Sequence edits to a nanobody against a bAvd-like protein

The target was a bAvd-like domain-containing protein from the unclassified Parcubacteria group.

Target sequence: MLDYADLVIFQKTYDLTLRMYPVISRFPKNQRYVLGQRIENILVSMILDIVEINKERGRDRSIKMKVLSDNLDDLKVLVRLAKDLRFISIKKYAIFIEKISEIGKLLGGWQKTLI

Starting nanobody, numbered sequentially: QVQLQESGGGLVQAGGSLTLSCAVSGLTSSIGYLGWFRQAPGKEREFVAAIRVLGGSTYYTDSVKGRFTISRDNAKNTVFLQMNSLKPEDTAVYYCAALEYLFGANLFGKDKYAYWGQGTQVTVSS

Predicted starting complex, target first:
């Protein structure tokens, strides 16, 4: 059984990462390198958060979900900044925000499956 | 390289207050959390509180919620632990520690924290 790979939230987060990486690689590379790298780091962190949450059976599960939620909130802010700085188009921003919102809804549902 | 130095420990009466400070230097963009652990004699080092570098979210172990507050002065690169309503069971060596964003889901366990201070003693007398 592929525990984390069967989770819809993992699949959606992994897909978002695959879609965002090429877009981030096209950011202006000079003085703005920090923003792209930070977004990439959050995306990888979210994937690992899901793997760790899926392993957890005790009280730490809800706290690990809070960490994922904080990463998701940070991602929303930084993607908006990338749009405001014109590093991504309004159209791409709309697509990414829709996918981020979907992941947020899945996290909310996952939180309700407390053990 | 990340370096952490605690200060502010001491002897305090039960019910009293104390503020610990952690001077942080060498912080890199990969460091996501700054936190406090404590180790009572004969016990394992345990998580107390942490603050997320970006956004400032805070996390606490249950036994200190409502009594302890973690905060950060970004201008001074200093993390604080305000300890109120202290109890004898809070007696421990308190350690400042740093954790990378990558390991945020391991926030409550010591094993993924790569950077530690030397510790400061807090003693709460009855």
């Amino acid at each position: 059984m592929l525990d984390y790979a069967d989770l819809v939230i993992f699949q959606k987060t992994y897909d978002l990462t695959l879609r965002m990486y090429p877009v981030i690689s096209r950011f202006p590379k000079n003085q703005r390198y920090v923003l792209g790298q930070r977004i990439e780091n959050i995306l990888v962190s979210m994937i690992l958060d899901i793997v760790e949450i899926n392993k957890e059976r005790g009280r730490d599960r809800s706290i690990k979900m809070k960490v994922l939620s904080d990463n998701l909130d940070d991602l929303k802010v930084l993607v908006r900044l990338a749009k405001d700085l014109r590093f991504i188009s309004i159209k791409k921003y709309a697509i990414f925000i829709e996918k981020i919102s979907e992941i947020g809804k899945l996290l909310g549902g996952w939180q309700k499956t407390l053990i | 390289q990340v370096q952490l130095q605690e200060s502010g420990g001491g002897l305090v009466q039960a019910g009293g207050s104390l503020t610990l400070s952690c001077a942080v230097s060498g912080l890199t963009s990969s460091i996501g959390y700054l936190g406090w652990f404590r180790q009572a004699p004969g016990k394992e080092r345990e998580f107390v509180a942490a603050i997320r570098v970006l956004g400032g979210s805070t996390y606490y172990t249950d036994s200190v919620k409502g009594r302890f507050t973690i905060s950060r002065d970004n201008a001074k690169n200093t993390v604080f632990l305000q300890m109120n309503s202290l109890k004898p069971e809070d007696t421990a060596v308190y350690y400042c520690a740093a954790l990378e964003y990558l390991f945020g889901a391991n926030l409550f366990g010591k094993d993924k924290y790569a950077y530690w201070g030397q510790g400061t003693q807090v003693t709460v007398s009855s």

All structures and binding effects described here are computed predictions, not experimental findings.

The first variant, L54K/Y101W, replaced the binder's Leu54 in CDR2, which lay against target Asp74, and Tyr101 in CDR3, which grazed target Arg38 and Ser45. When the pair was introduced, the predicted verdict was severe impairment. No reliable pose emerged, and neither edit could be blamed individually. The starting design remained the current lead.

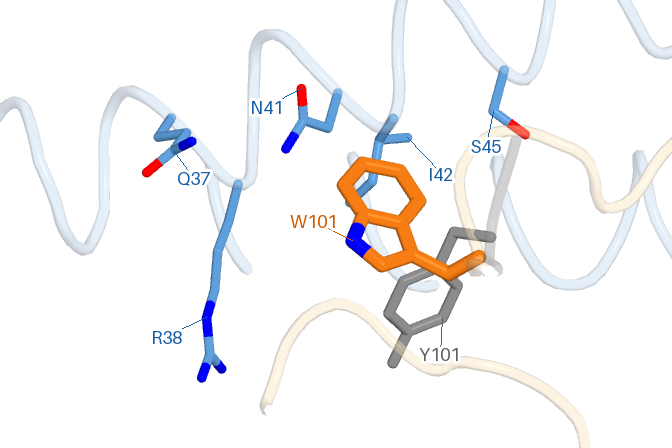
Y101W near target Arg38, Ile42 and Ser45, with the old side chain gray, the new one orange and target residues blue. Here and below, any dashes link polar atoms that lie close in one sampled model; the text goes by what most predictions agree on, which may be fewer bonds.

R52N/A105H altered the binder's Arg52 in CDR2, which contacted target Asp70, hydrogen-bonded to Asn71 and formed a salt bridge with Asp74, and Ala105 in CDR3, which rested on target Glu52 and Lys64. Due to these edits, the modelled interaction was undermined. The pose became uncertain, possibly through loss of the charge pair or crowding by histidine.

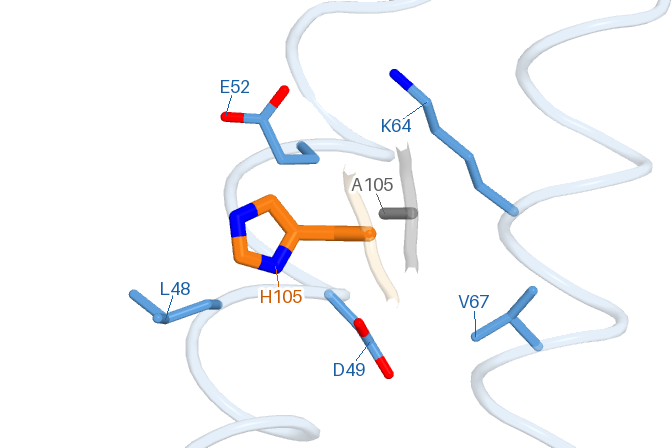
A105H near target Leu48, Asp49, Glu52 and Lys64.

T58Q changed a CDR2 residue whose backbone hydrogen-bonded to target Lys66. No net effect on predicted binding followed, and the edit was not kept. Gln58 made the same bond, which probably depended little on the side chain.

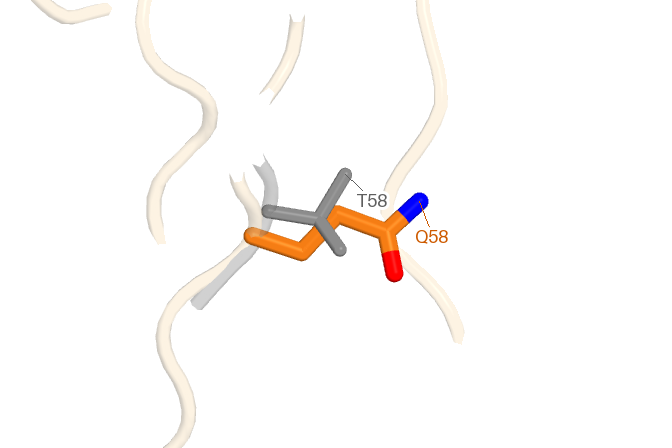
T58Q, with no target residue close enough to be drawn.

Y59F removed the hydroxyl from the binder's Tyr59 in CDR2, which lay against target Lys66 and Val67 and hydrogen-bonded to Asp70. With it in place, the variant was predicted to outbind the current lead, which it replaced. Phe59 gave up the hydrogen bond, kept the other contacts and added target Ile63, suggesting that nonpolar packing mattered more here than the hydroxyl.

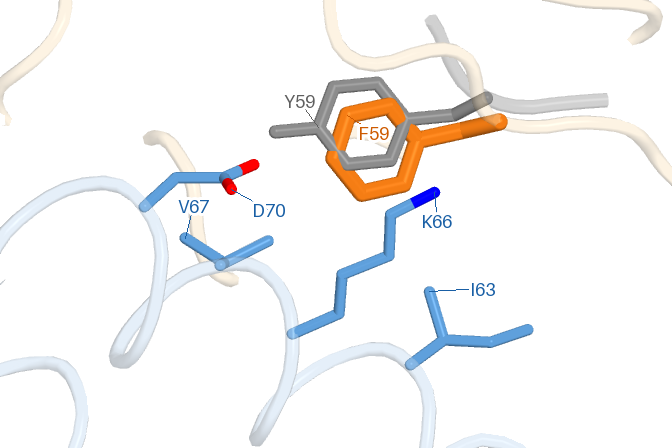
Y59F beside target Ile63, Lys66, Val67 and Asp70.

S29P/S57V replaced the binder's Ser29 in CDR1, whose backbone hydrogen-bonded to target Arg38, and Ser57 in CDR2, which hydrogen-bonded to target Asp70. Applied to the current lead, the pair strongly disfavored predicted binding. The model found no dependable pose. Proline may have distorted the loop, and valine has no hydroxyl to offer the aspartate.

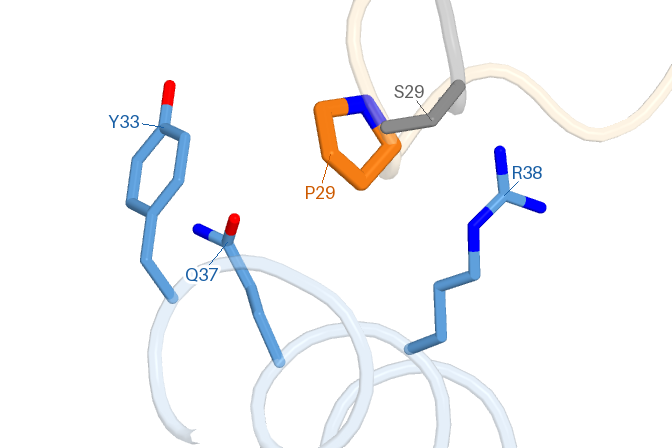
S29P near target Tyr33, Gln37 and Arg38.

L54D put a carboxylate in place of the binder leucine that touched target Asp74. Against the target, it made for a worse predicted binder. The complex could not be placed with confidence, and repulsion between the two aspartates was a plausible cause.

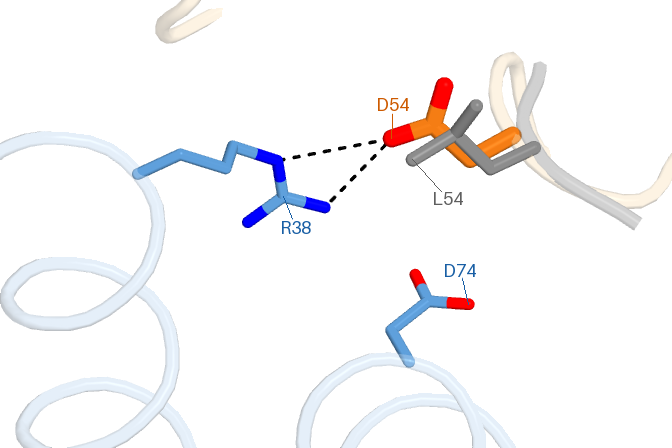
L54D near target Arg38 and Asp74.

F59Y/L107R restored tyrosine where the binder's Phe59 met target Ile63, Lys66 and Val67, and replaced Leu107 in CDR3, which brushed target Val67. Once both were introduced, the computed verdict was severe impairment. No trustworthy pose remained. Because the starting design had docked with Tyr59, the likelier cause was the charged arginine near a nonpolar patch.

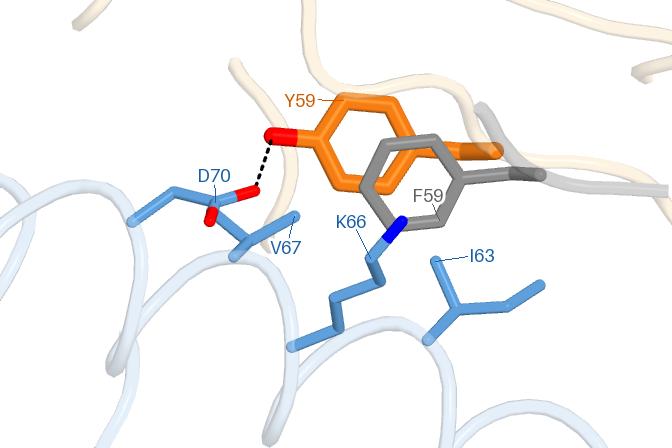
F59Y beside target Ile63, Lys66, Val67 and Asp70.

L54I exchanged the binder leucine lying on target Asp74 for its isomer. The modelled interaction was undisturbed, and the current lead was retained. Ile54 made only faint contact with target Arg38 and Asp74, so close packing at this position seemed dispensable.

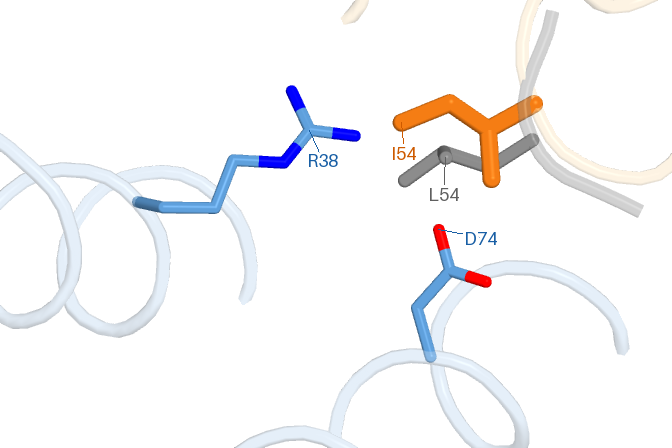
L54I near target Arg38 and Asp74.

S29A/S57A shortened the two binder serines that hydrogen-bonded to target Arg38 and Asp70, respectively. A large predicted impairment followed. The pose was again unreliable. Alanine can make the backbone bond at position 29 but not a side-chain bond at 57, which pointed to the Ser57 hydroxyl without isolating it.

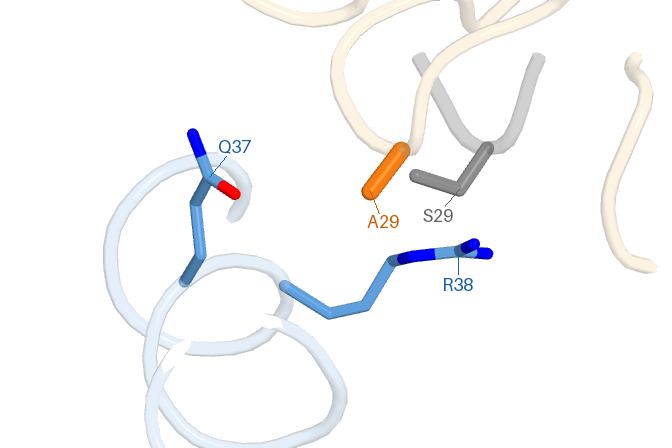
S29A near target Gln37 and Arg38.

S29F/Y101L changed the binder's Ser29, with its backbone bond to target Arg38, and Tyr101, which lightly touched target Arg38 and Ser45. With these in place, the variant was predicted to outbind the current lead by a wide margin and succeeded it. Phe29 lay against target Arg38, Leu101 reached Ile42, and the binder's Leu102 gained contact with target Val44. Better nonpolar coverage of this helix probably helped, although the edits' shares were unknown.

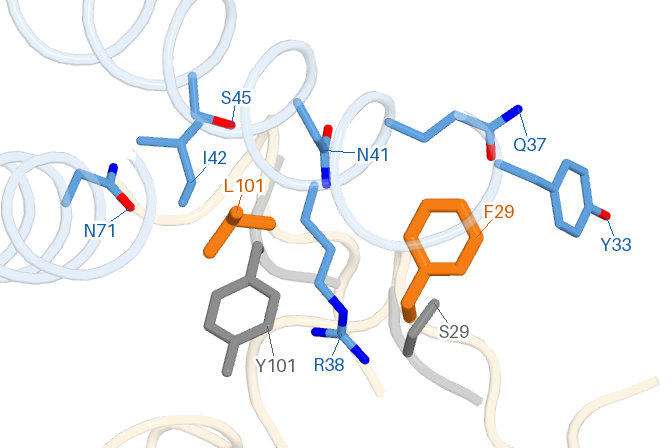
S29F/Y101L near target Gln37, Arg38, Asn41, Ile42 and Ser45.

R52N/S57H replaced the binder's Arg52, which engaged target Asp70, Asn71 and Asp74, and Ser57, the hydrogen-bond partner of target Asp70. Applied to the current lead, the pair heavily disfavored predicted binding. No convincing pose was found, consistent with a need for the original polar contacts to this acidic patch.

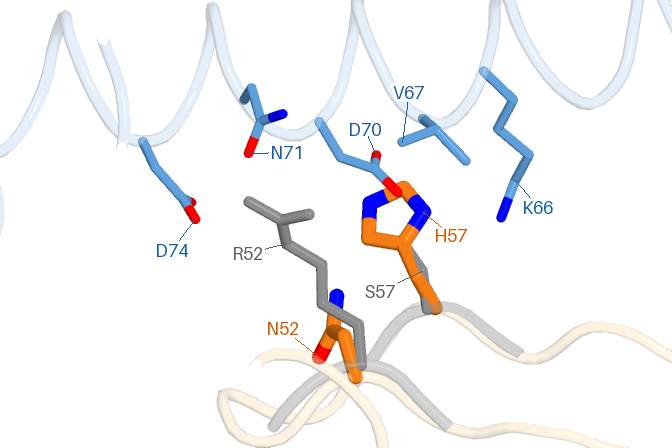
R52N/S57H laid onto the earlier design's pose, near target Asp70, Asn71 and Asp74.

N106Y enlarged the binder's Asn106 in CDR3, which hydrogen-bonded to target Glu52. It made for a much worse predicted binder. Tyr106 still formed a hydrogen bond to that glutamate and also leaned against it, so the contacts did not explain the loss.

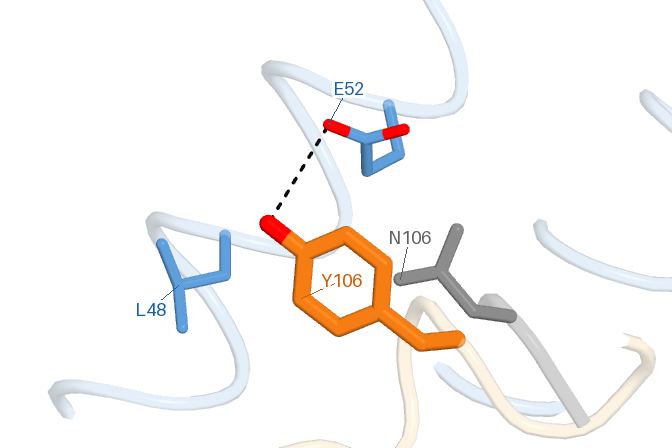
N106Y near target Leu48 and Glu52.

S30A/L102Y altered the binder's Ser30 in CDR1, which skimmed target Asn41, and Leu102 in CDR3, which touched target Val44 and Leu48 and made a backbone hydrogen bond to Ser45. When they were introduced, the predicted verdict was no change, and neither was kept. Ala30 stayed marginal, while Tyr102 covered target Asn41, Val44 and Leu48, perhaps offsetting the lost backbone bond.

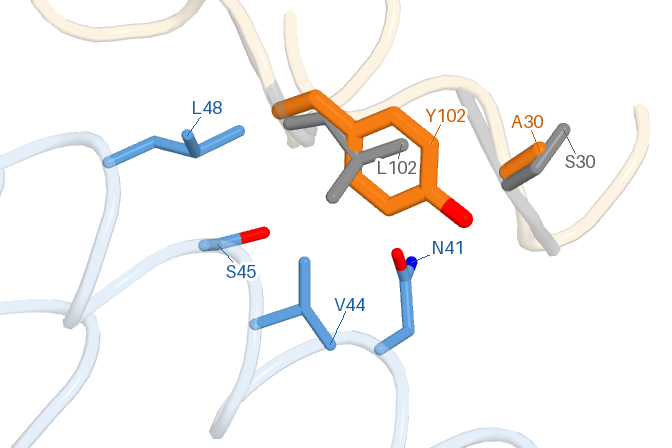
S30A/L102Y near target Asn41, Val44, Ser45 and Leu48.

L102Y alone replaced the same binder leucine over target Val44, Ser45 and Leu48. The computed interaction was undisturbed, and the current lead stood. Tyr102 rested on target Ser45 and Leu48, and the binder's Phe29 gained contact with target Asn41. This surface apparently accepted either large, uncharged side chain.

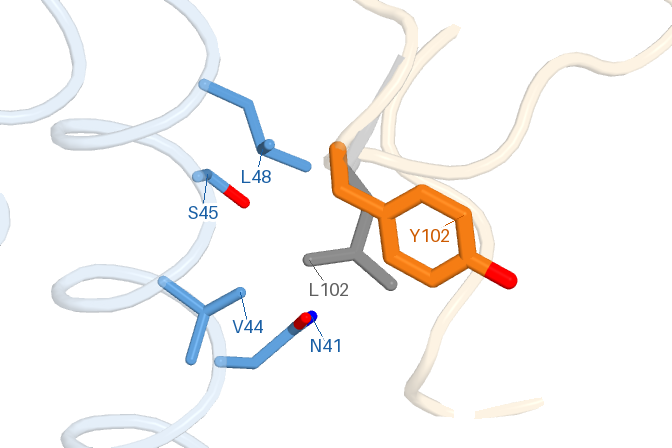
L102Y beside target Asn41, Val44, Ser45 and Leu48.

N106Y/F108L changed two CDR3 residues: Asn106, hydrogen-bonded to target Glu52, and Phe108, which lay on target Ile63. Enhanced predicted binding followed, and the variant became the current lead. Tyr106 sat against target Glu52, and Leu108 touched Asp60 as well as Ile63. Elsewhere, the binder's Phe29 formed a backbone bond to target Arg38, Leu101 reached the same arginine, and Ala105 took over target Leu48 from Leu102. Since N106Y alone had fared badly, the smaller leucine may have let the loop settle differently, but F108L was never tested by itself.

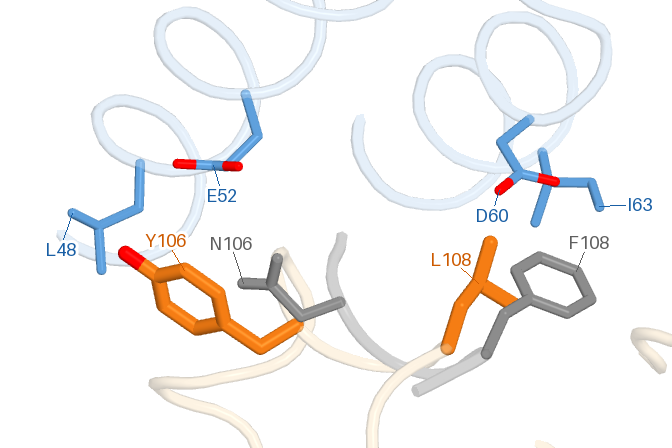
N106Y/F108L near target Leu48, Glu52, Asp60 and Ile63.

L102K/Y106H replaced the binder's Leu102, resting on target Val44, and Tyr106, resting on target Glu52. With both in place, the variant was predicted to fall far short of the current lead. His106 still met the glutamate, but Lys102 only grazed target Asn41, and the binder's Ala105 lost its contact with target Leu48 and its backbone bond to Asp49. A charge may have suited the nonpolar patch poorly, although histidine could also have contributed.

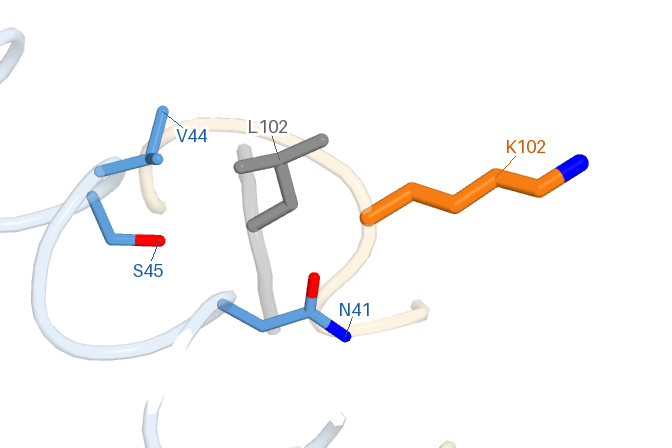
L102K near target Asn41, Val44 and Ser45.

F29I/L102Y altered the binder's Phe29, whose backbone bonded to target Arg38, and Leu102, which touched target Val44. Applied to the current lead, the pair disfavored predicted binding. Both contacts survived, leaving the decline unexplained. The earlier neutrality of L102Y hinted that losing the ring at position 29 mattered, though the background had since changed.

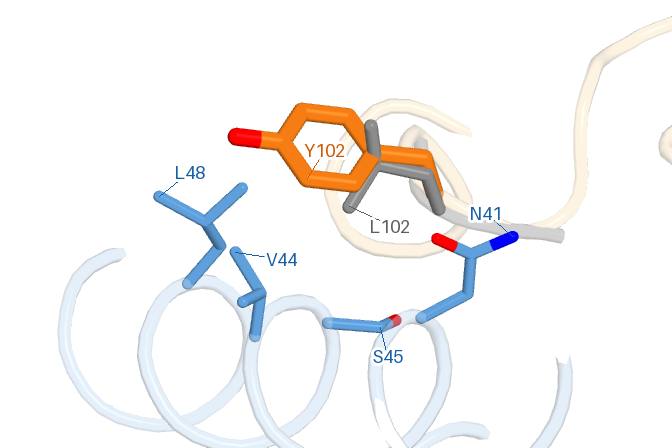
L102Y beside target Asn41, Val44, Ser45 and Leu48.

F59S/Y106R replaced the binder's Phe59, which covered target Ile63, Lys66 and Val67, and Tyr106, which lay on target Glu52. The pair made for a far worse predicted binder. Ser59 scarcely reached target Ile63 and Lys66. Arg106 formed a salt bridge with target Glu52 but approached the like-charged Lys55, and the binder's Ala105 lost its backbone bond to target Asp49. Lost packing and repulsion probably outweighed the new charge pair.

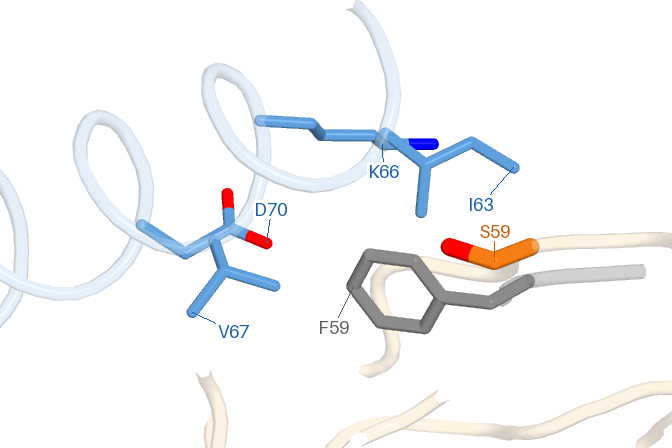
F59S beside target Ile63, Lys66, Val67 and Asp70.

The best design overall carried S29F/Y59F/Y101L/N106Y/F108L. It had a confidently modelled interface and was predicted to bind far better than the starting nanobody.

Final sequence: QVQLQESGGGLVQAGGSLTLSCAVSGLTFSIGYLGWFRQAPGKEREFVAAIRVLGGSTFYTDSVKGRFTISRDNAKNTVFLQMNSLKPEDTAVYYCAALELLFGAYLLGKDKYAYWGQGTQVTVSS

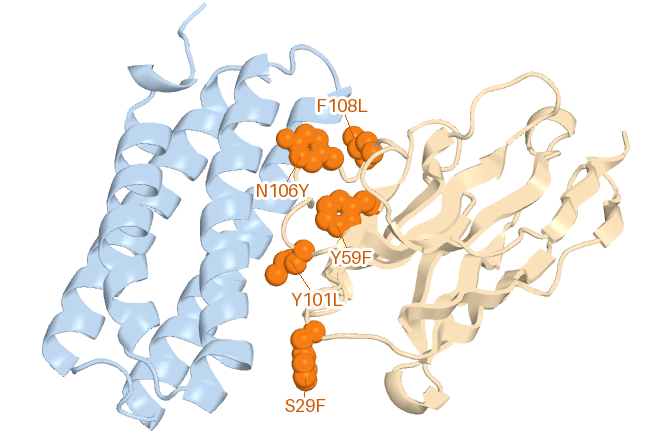
The final complex, with the target pale blue, the binder pale orange and side chains differing from the start as orange spheres.

On this helical face, the predictions favored a conserved polar anchor flanked by mostly nonpolar side chains. The anchor comprised the binder's Arg52 and Ser57, facing target Asp70, Asn71 and Asp74. Every variant that changed either fared worse, though always alongside a second edit. The binder's Asp62 added a framework salt bridge to target Arg59, and backbone bonds from binder positions 29, 58, 101 and 105 reached target Arg38, Lys66, Ser45 and Asp49, respectively.

Around these contacts, the predictions favored phenylalanine at binder position 59 over target Ile63, Lys66 and Val67, and Phe29 together with Leu101 near target Arg38. Binder position 102 accepted leucine or tyrosine near target Val44, while the small Ala105 fitted against target Leu48, Asp49 and Glu52. The binder's Tyr106 was favored only in combination with Leu108. The predictions argued against an acid at binder position 54 and, less directly, against positive charges at 102, 106 and 107 or a small polar residue at 59.